Researcher: The target is a DinB-like domain-containing protein from Cytophagales.

Target sequence: MNENLIPKEGEYAPYYGKYIEKIIGQDISKLLLNQIEEVRRYFESKGEESSGTAYGPGKWTAKEVLNHIIDTDRVMTFRAMCFARGEKASFPGFDQDIYVANSDANQVPLMNLLEDFEMSRYALVSMMKTLPQESFTRFGNASGHEVSVRALFHIMAGHTLHHLTILKERY

Starting nanobody, our first baseline, with both chains numbered sequentially: QVQLQESGGGLVQPGGSLRLSCAASGSNLDIDFMGWYRQAPGKQRELVAAIFYDGDTLYADSVKGRFTISRDNAKNTVYLQMNSLKPEDTAVYYCTAFDSVTHNLYWGQGTQVTVSS

Predicted structure:
Amino acid sequence: MNENLIPKEGEYAPYYGKYIEKIIGQDISKLLLNQIEEVRRYFESKGEESSGTAYGPGKWTAKEVLNHIIDTDRVMTFRAMCFARGEKASFPGFDQDIYVANSDANQVPLMNLLEDFEMSRYALVSMMKTLPQESFTRFGNASGHEVSVRALFHIMAGHTLHHLTILKERY
Amino acid sequence: QVQLQESGGGLVQPGGSLRLSCAASGSNLDIDFMGWYRQAPGKQRELVAAIFYDGDTLYADSVKGRFTISRDNAKNTVYLQMNSLKPEDTAVYYCTAFDSVTHNLYWGQGTQVTVSS
């Protein structure tokens, strides 16, 4: 267990607290990789056609949820890289509804989305291996909140767990 | 798609009290986190208090024991009872709400709280 990778209270915006609480104390690199298979198993059991449906009016389809997970991973990985490099600029948030609406995710083959998720997760864990140990505790500013590099990796894992729970319970 | 309506701000003497309220409106909301941030002139916006759907609360150290946050989940409304107000509590107070399904973060337009003699 590398305690340098475990964020403390105050290293992330408060609304991420429930995400991090669910996964704190686990080996974050292993968790991020293990989620590749957990996501694949859910979607393989659901299938292409069923993944294009939502559980109610105005809700994303399961494929749109997967696309959102991938988008979020990319944004948070980019932030983690920049903040590890000492970036001091404040980064804006992003509008998830607009991103999903413009993704046309329901027209993308499910296998392509799953591959994109897998490759994205390998890339972010690969990047983690290149980061200097001291950089994991560095802070940056995004969406008006200070966040540490190590907290961003936990947010990504917690975010995926949150959505996977919703997918299993409601979709 | 979600709108936040704040109320309850105003001018109050030191030691006085105010109660802020904020209602989230929209269809099919799943609001997990609601809270209040404040911003004084020339300063960064800071968390004041927050409450999760399950009732867990967070408070800034500067307001612990003086402020109480509560929520009505059926109405998607959050309340901030502010007691023993001090001049340093003077700020614009912003309601915020986080939809845990879409991960959209919403902000109100702000309500002014002024603590002055």

Everything said here about structure or binding comes from computational prediction, and none of it has been measured. The first candidate combines F52W and L58K in CDR2 with H103D in CDR3. In what direction, if any, would these swaps move predicted binding to the target?

Modeller: Upward, and by a large predicted margin, for F52W, L58K and H103D together. The binder's W52 still packs on the target's K18, as F52 did. L58 only grazed the target's P14, whereas K58 forms a salt bridge with the target's E9. H103 bonded to the target's Y19, H68 and H159; D103 keeps those hydrogen bonds, adds H163, and its backbone bonds to Q96. The new opposite-charge pair with E9 may well contribute, but the three swaps arrive together, so none can take the credit. All three carry forward into the new baseline.

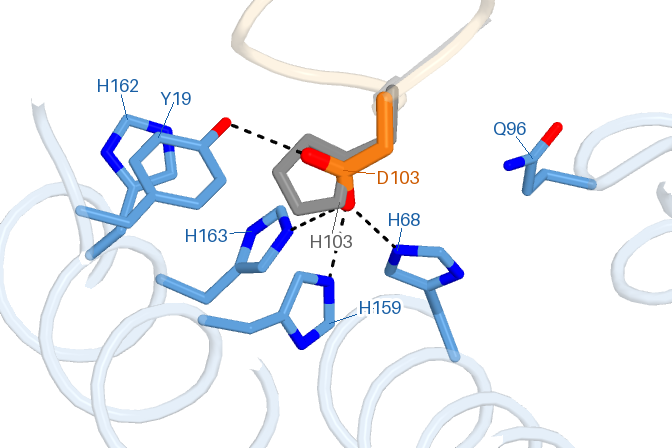
The swap H103D with target residues Y19, H68, Q96, H159, H162 and H163; the old side chain is gray, the new one orange and the target's residues blue. Throughout, dashed lines are the polar contacts of just the one model drawn; the discussion ignores those that don't recur across predictions.

Researcher: Next is F33P, in CDR1. F33 packs on the target's P14 and Y15. Is the F33P variant predicted to be a poorer binder than the baseline?

Modeller: Yes, a far poorer binder by prediction. P33 still touches the target's Y15 but loses P14, and the whole modelled pose shifts. Contacts elsewhere go too: the bond from N28's backbone to the target's K59, D30's salt bridge with K59, and K58's with E9. A likely reason is that proline is smaller and lacks the aromatic ring that covered both residues. The baseline keeps F33.

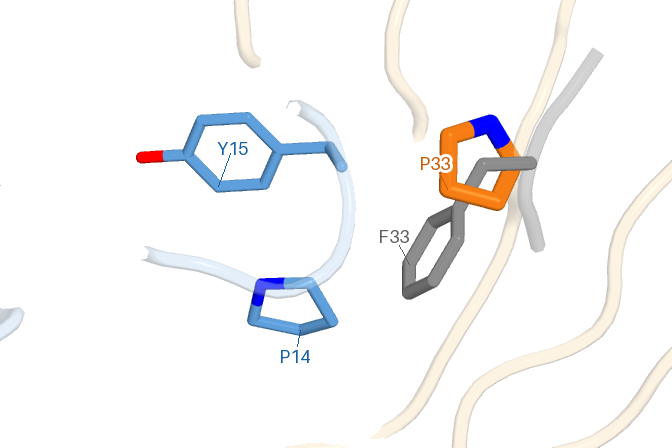
The swap F33P beside target residues P14 and Y15.

Researcher: The next candidate carries D56E and K58S in CDR2, plus F98Y in CDR3. Should this set go into the affinity-maturation round?

Modeller: No; D56E, K58S and F98Y together are predicted to weaken binding. E56 keeps the salt bridge with the target's K18 but no longer packs on it. S58 has no lasting contact, so the salt bridge with the target's E9 is gone. Y98 still packs on Y15, trades packing on Y19 for a hydrogen bond to it, and adds Y16. Losing the charge pair at 58 is a plausible cause, since serine is neutral, but the candidate can't separate the three swaps. The baseline is unchanged.

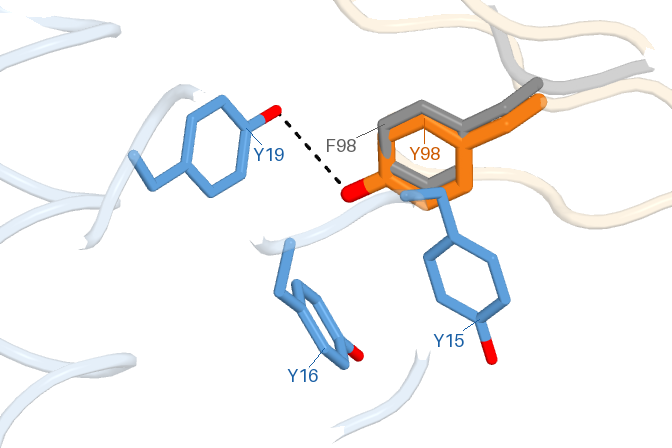
The swap F98Y with target residues Y15, Y16 and Y19.

Researcher: Now D103W alone, in CDR3, where D103 bonds to the target's Y19 and several histidines. Would one anticipate this variant to bind less well than the baseline?

Modeller: No; comparable binding is anticipated for D103W. The aspartate's hydrogen bonds to the target's Y19, H68, H159 and H163 disappear, and W103 instead packs on Y16, Y19, I155 and H159. The backbone bond to Q96 survives. Elsewhere, D30 loses its salt bridge with the target's R170 and L47 its packing on P14, while F98 gains packing on Y16. Broad aromatic packing probably makes up for the lost polar bonds. With no predicted gain, D103 stays in the baseline.

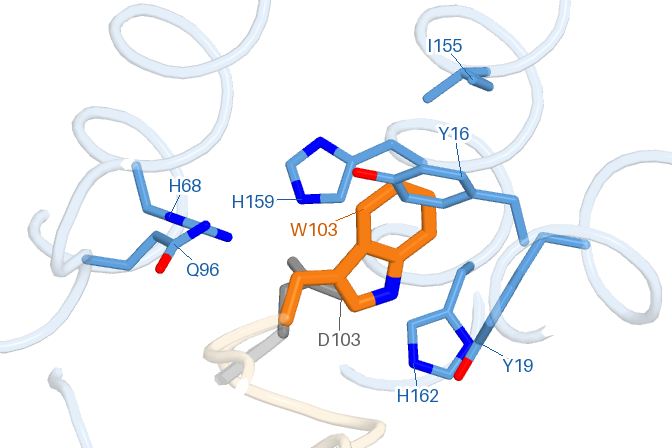
The swap D103W with target residues Y16, Y19, H68, Q96, I155, H159 and H162.

Researcher: What about D56S and T57I in CDR2 with N104R in CDR3? Could you tell me whether they are likely to hurt the predicted interaction?

Modeller: Yes, D56S, T57I and N104R together likely hurt it. D56 has a salt bridge with the target's K18; S56 offers only a hydrogen bond. Residue 57 has no lasting target contact before or after. R104 replaces N104's hydrogen bond to the target's D97 with salt bridges to D95 and D97, which looks favorable on paper. Giving up the negative charge opposite K18 may outweigh that, though the swaps aren't tested apart here. The baseline stands.

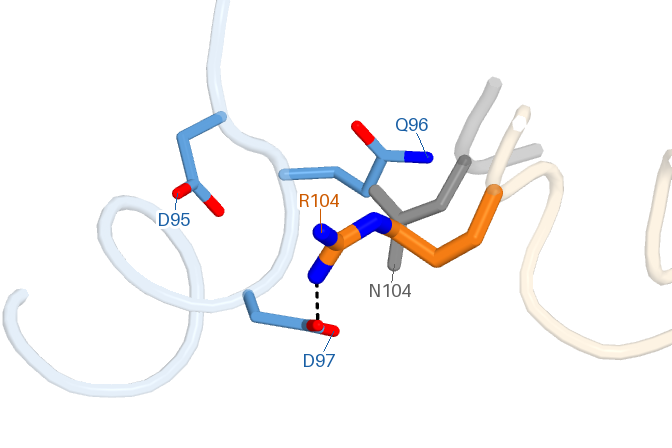
The swap N104R with target residues D95, Q96 and D97.

Researcher: The next candidate has D30E in CDR1, with S100M and T102S in CDR3. In what direction, if any, would it move predicted binding?

Modeller: Downward, and steeply, for D30E, S100M and T102S as a set. D30 bridges the target's K59 and R170; E30 keeps R170 but swaps K59 for a hydrogen bond to Y55. M100 holds the backbone bond to the target's H162 and adds packing on K18, Y19 and H162. S102 has only faint contact with W60, on which T102 packs. The smaller serine covering less of W60 is one possible factor, but the blame can't be divided. The baseline is kept.

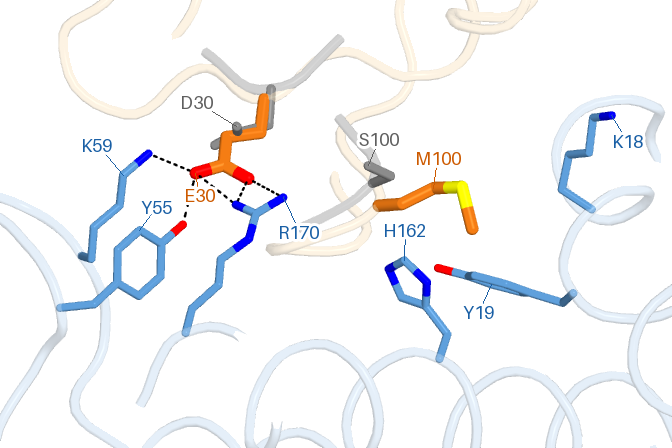
The swaps S100M and D30E with target residues K18, Y19, Y55, K59, H162 and R170.

Researcher: Then F98E by itself, in CDR3. F98 packs on the target's Y15 and Y19. Is this variant predicted to be a poorer binder than the baseline?

Modeller: Yes, F98E is predicted to be much poorer. E98 still packs on the target's Y15 and gains a hydrogen bond to Y19, but loses its packing there. D103's backbone bond to Q96 also goes, while D30 picks up a hydrogen bond to Y55. The probable problem is a charged, non-aromatic side chain where a ring had lain against tyrosines. F98 remains.

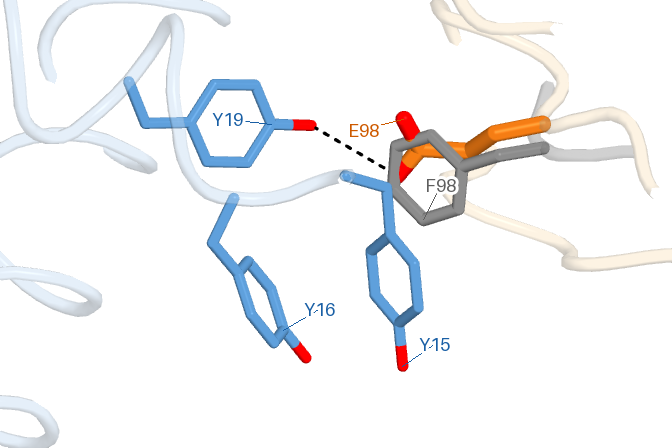
The swap F98E with target residues Y15, Y16 and Y19.

Researcher: Next, N28S and D30L in CDR1 with D103P in CDR3. Should this candidate go into the affinity-maturation round?

Modeller: No; N28S, D30L and D103P together seem to undermine binding badly, by prediction. The model doesn't settle on a trustworthy placement for this variant, so its new contacts can't be read. What is at stake is clear from the baseline: N28 packs on the target's G58 and K59, D30 bridges K59 and R170, and D103 bonds to Y19 and the histidines. Leucine and proline can't supply the acidic groups at 30 and 103, which may matter, but no single swap can be blamed. The baseline stays put.

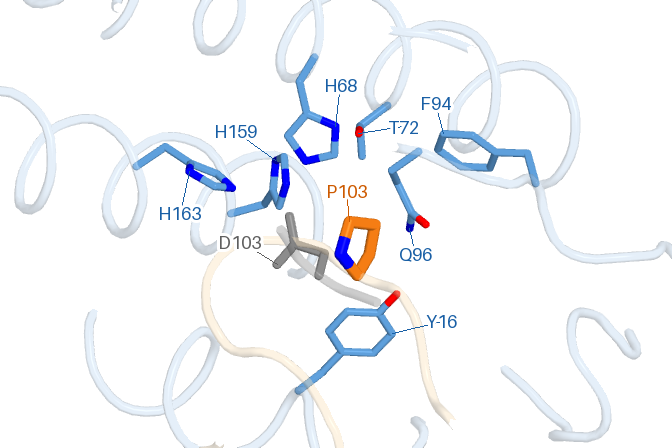
The swap D103P, with the variant laid onto the earlier design's pose, and target residues Y16, H68, T72, F94, Q96, H159 and H163.

Researcher: Consider N28S and D32E in CDR1 with V101I in CDR3. Would one anticipate weaker binding than the baseline's?

Modeller: Yes, weaker binding is anticipated for N28S, D32E and V101I combined. S28 keeps no lasting contact, so N28's packing on the target's G58 and K59 and its backbone bond to K59 are lost. Residue 32 only brushes the target's K18 either way. I101 packs on I166, where V101 made light contact with several residues. The smaller serine's lost contacts are the likeliest cause, though the swaps aren't separated. None is carried forward.

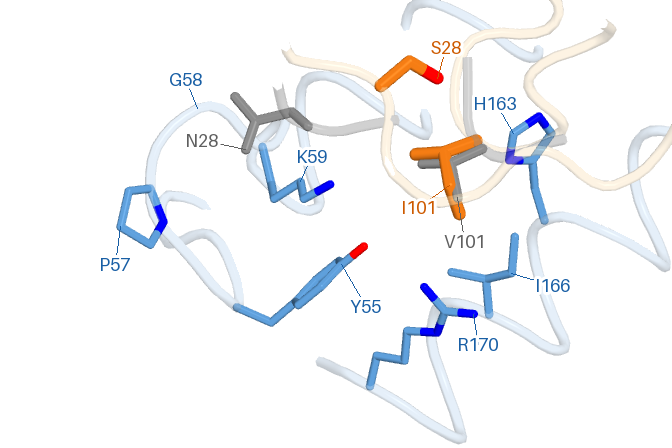
The swaps V101I and N28S with target residues Y55, P57, G58, K59, H163, I166 and R170.

Researcher: Now F33M in CDR1, W52E in CDR2 and D103F in CDR3. Is this set likely to hurt the predicted interaction?

Modeller: Yes, F33M, W52E and D103F together likely hurt it severely. M33 packs on the target's Y15 but not P14. E52 has little contact with K18, on which W52 packs. F103 packs on Y16, Y19, H159 and H162 in place of D103's hydrogen bonds. The modelled pose shifts: D32 gains a salt bridge with K18, while D30 loses its own with R170. Losing aromatic rings at 33 and 52 may contribute, but the shares can't be told apart. The baseline holds.

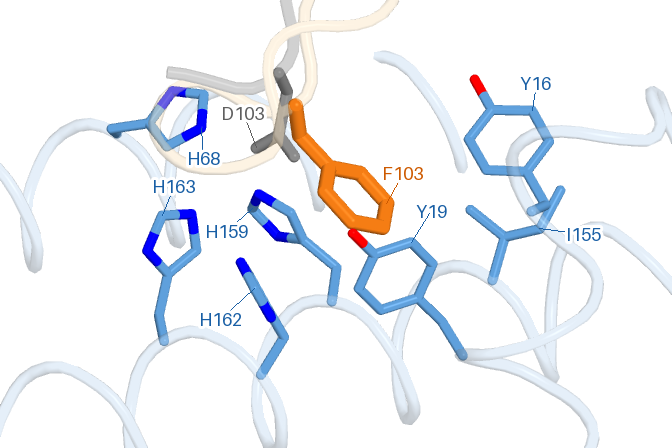
The swap D103F with target residues Y16, Y19, H68, I155, H159, H162 and H163.

Researcher: Next is L105E, in CDR3, where L105 packs on the target's Y15. In what direction, if any, would it move predicted binding?

Modeller: Upward, for L105E on its own. E105 still packs on the target's Y15 and adds hydrogen bonds to Y15 and H145. K58 also gains packing on E9. The likely reason is that glutamate can bond with these polar partners, which leucine cannot. E105 joins W52, K58 and D103 in the new baseline.

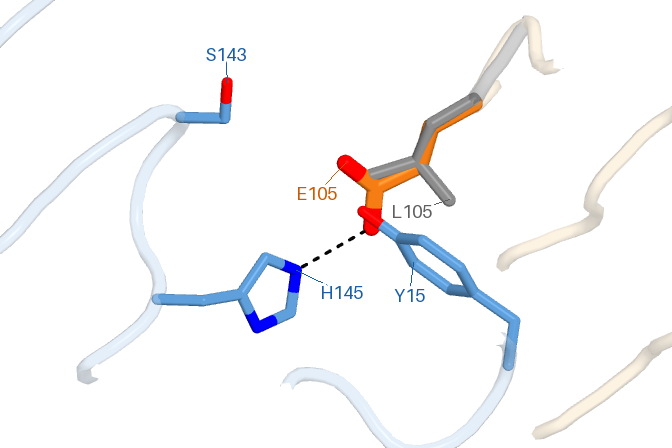
The swap L105E with target residues Y15, S143 and H145.

Researcher: With E105 in place, take F98H in CDR3. Is this variant predicted to be a poorer binder than the baseline?

Modeller: No, F98H is predicted to be an equivalent binder. H98 packs on the target's Y15 just as F98 does, though E105 loses its hydrogen bond to Y15. Histidine is also aromatic, which probably explains why it is tolerated where glutamate was not. F98 stays, as there is no predicted gain.

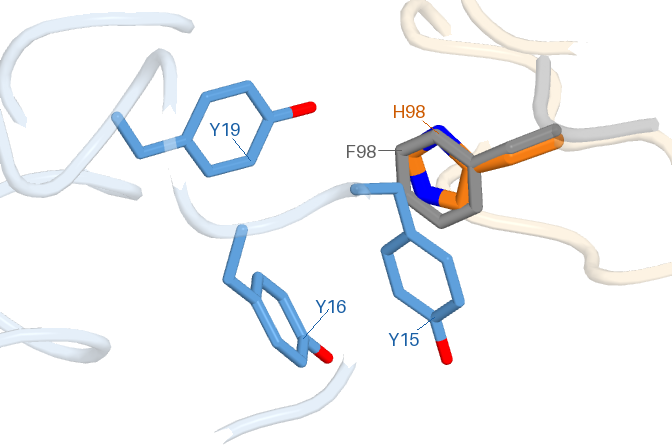
The swap F98H with target residues Y15, Y16 and Y19.

Researcher: V101W, also in CDR3? V101 lightly touches the target's Y55, W60, H163, I166 and R170. Should it go into the affinity-maturation round?

Modeller: No; V101W is predicted to weaken binding. W101 packs on the target's K59 instead of making those light contacts. Tryptophan is much larger than valine, and probably too bulky to sit in the same place. V101 is retained.

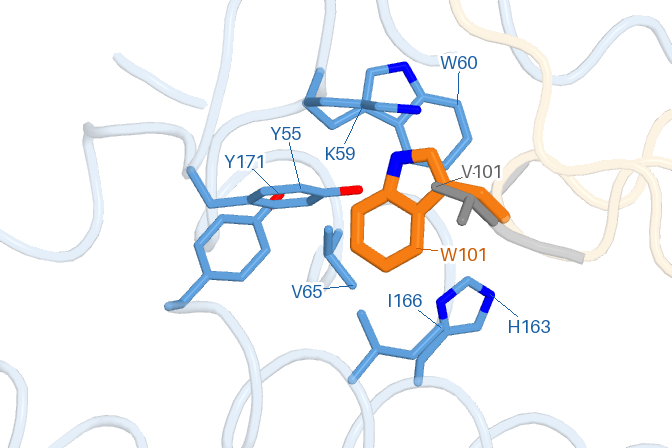
The swap V101W with target residues Y55, K59, W60, V65, H163, I166 and Y171.

Researcher: And its neighbour, T102W? T102 packs on the target's W60. Would one anticipate weaker binding than the baseline's?

Modeller: Yes, much weaker binding is anticipated for T102W. Yet W102 packs on both K59 and W60 of the target, so the contacts alone don't account for the drop. Excess bulk is a possible cause, no more. The baseline keeps T102.

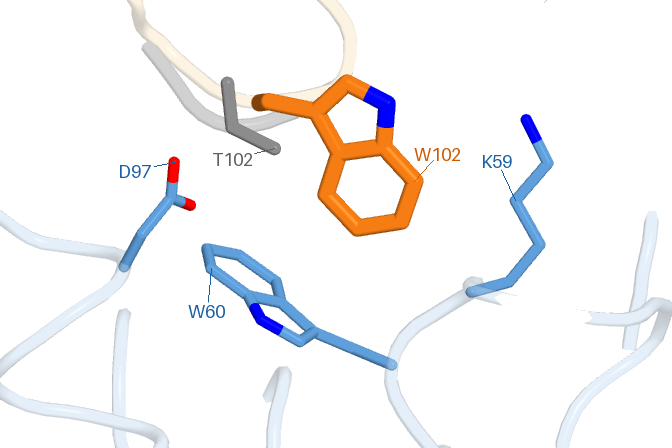
The swap T102W with target residues K59, W60 and D97.

Researcher: Now T57I alone, in CDR2. Is it likely to hurt the predicted interaction?

Modeller: No, with T57I the interaction probably stays the same. Neither T57 nor I57 makes a lasting contact with the target, which plausibly explains the indifference. It also suggests that T57I was not the main problem when it came with D56S and N104R. T57 stays.

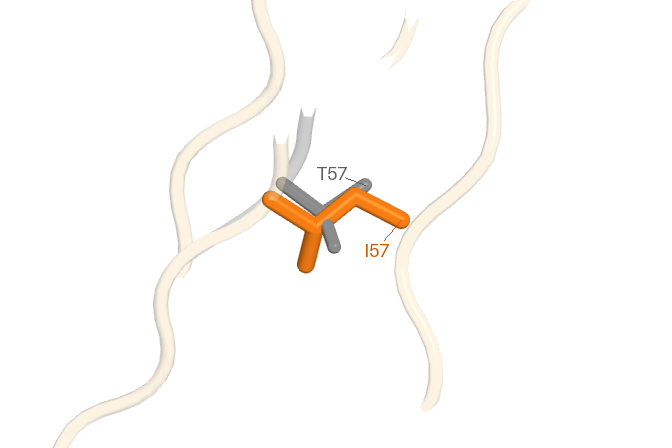
The swap T57I, with no target residue close enough to be drawn.

Researcher: Back to CDR3 with E105D, which keeps the charge but shortens the side chain. In what direction, if any, would it move predicted binding?

Modeller: Downward, for E105D. D105 keeps its packing on the target's Y15 and its hydrogen bond there, but loses the one to H145. K58's packing on E9 goes as well. Aspartate is probably too short to serve both partners. E105 remains in the baseline.

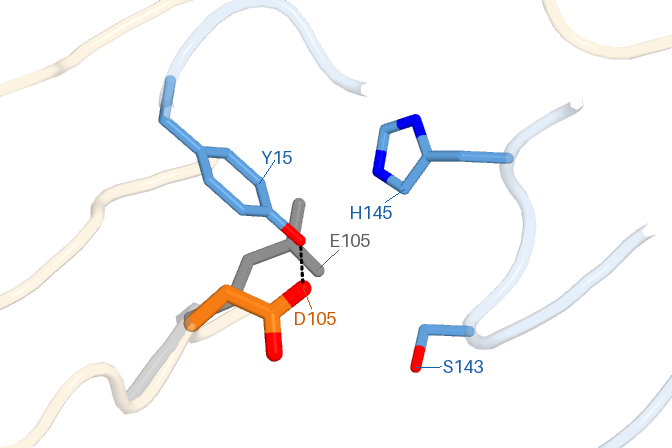
The swap E105D with target residues Y15, S143 and H145.

Researcher: Next, three CDR3 swaps together: F98Y, D103T and N104D. Is this variant predicted to be a poorer binder than the baseline?

Modeller: Yes, F98Y, D103T and N104D together are predicted to make a far poorer one. Y98 packs on the target's Y15 and Y19. T103 keeps the hydrogen bond to H68 and the backbone bond to Q96, but loses those to Y19, H159 and H163. D104 replaces N104's hydrogen bond to D97 with a negative charge near D95 and D97. That repulsion likely hurts, though its share is unknown. The baseline is unchanged.

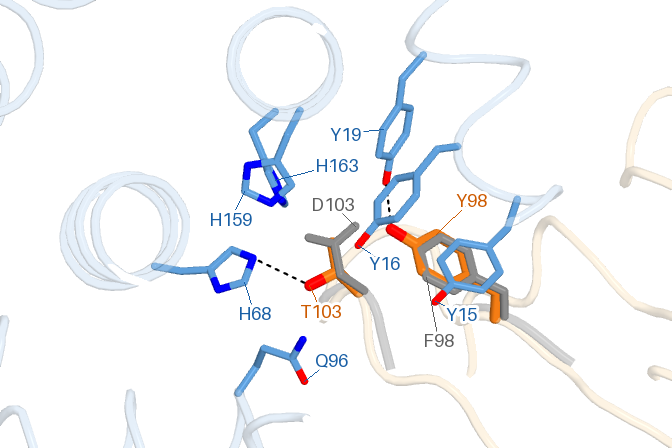
The swaps D103T and F98Y with target residues Y15, Y16, Y19, H68, Q96, H159 and H163.

Researcher: Which design is best overall, then?

Modeller: The one carrying F52W, L58K, H103D and L105E, predicted to bind far better than the start.

Final design: QVQLQESGGGLVQPGGSLRLSCAASGSNLDIDFMGWYRQAPGKQRELVAAIWYDGDTKYADSVKGRFTISRDNAKNTVYLQMNSLKPEDTAVYYCTAFDSVTDNEYWGQGTQVTVSS

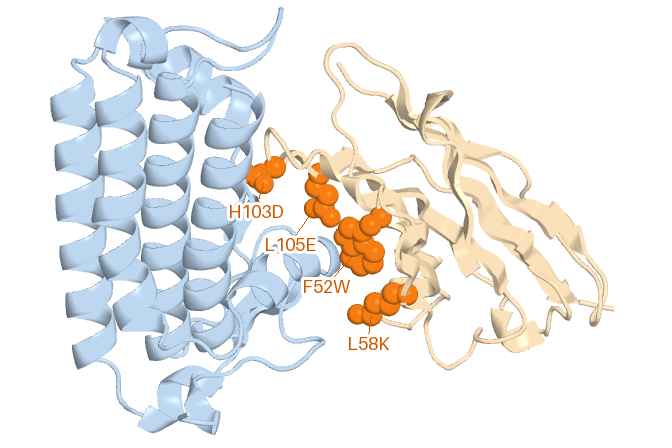
The whole final complex, target pale blue and binder pale orange, with the side chains that differ from the start as orange spheres.

Researcher: What does this target want from a binder?

Modeller: The predictions favor matching its charges. Acids at 54 and 56 face the target's K18, D30 faces K59 and R170, and K58 faces E9. Replacing 30, 56 or 58 came with weaker predictions, but always alongside other swaps.

The target's P14 and Y15 favor an aromatic at 33; proline there is strongly disfavored. Position 98 also favors a ring against Y15: phenylalanine and histidine look equivalent, glutamate does not, and tyrosine was only seen in mixed candidates that fell. W52 packs on K18, but its own contribution is unproven.

At 105, glutamate is favored over both leucine and the shorter aspartate, apparently because it reaches Y15 and H145 together. At 103, aspartate bonds to Y19 and the histidines, and tryptophan does as well by packing; proline, phenylalanine and threonine appeared only in mixed candidates that fell.

Near W60, keep 101 and 102 modest in size, since tryptophan is disfavored at either. At 104, N104 bonds to D97, and adding an acid beside D95 and D97 looks unwise. Position 57 seems free to vary, at least to isoleucine.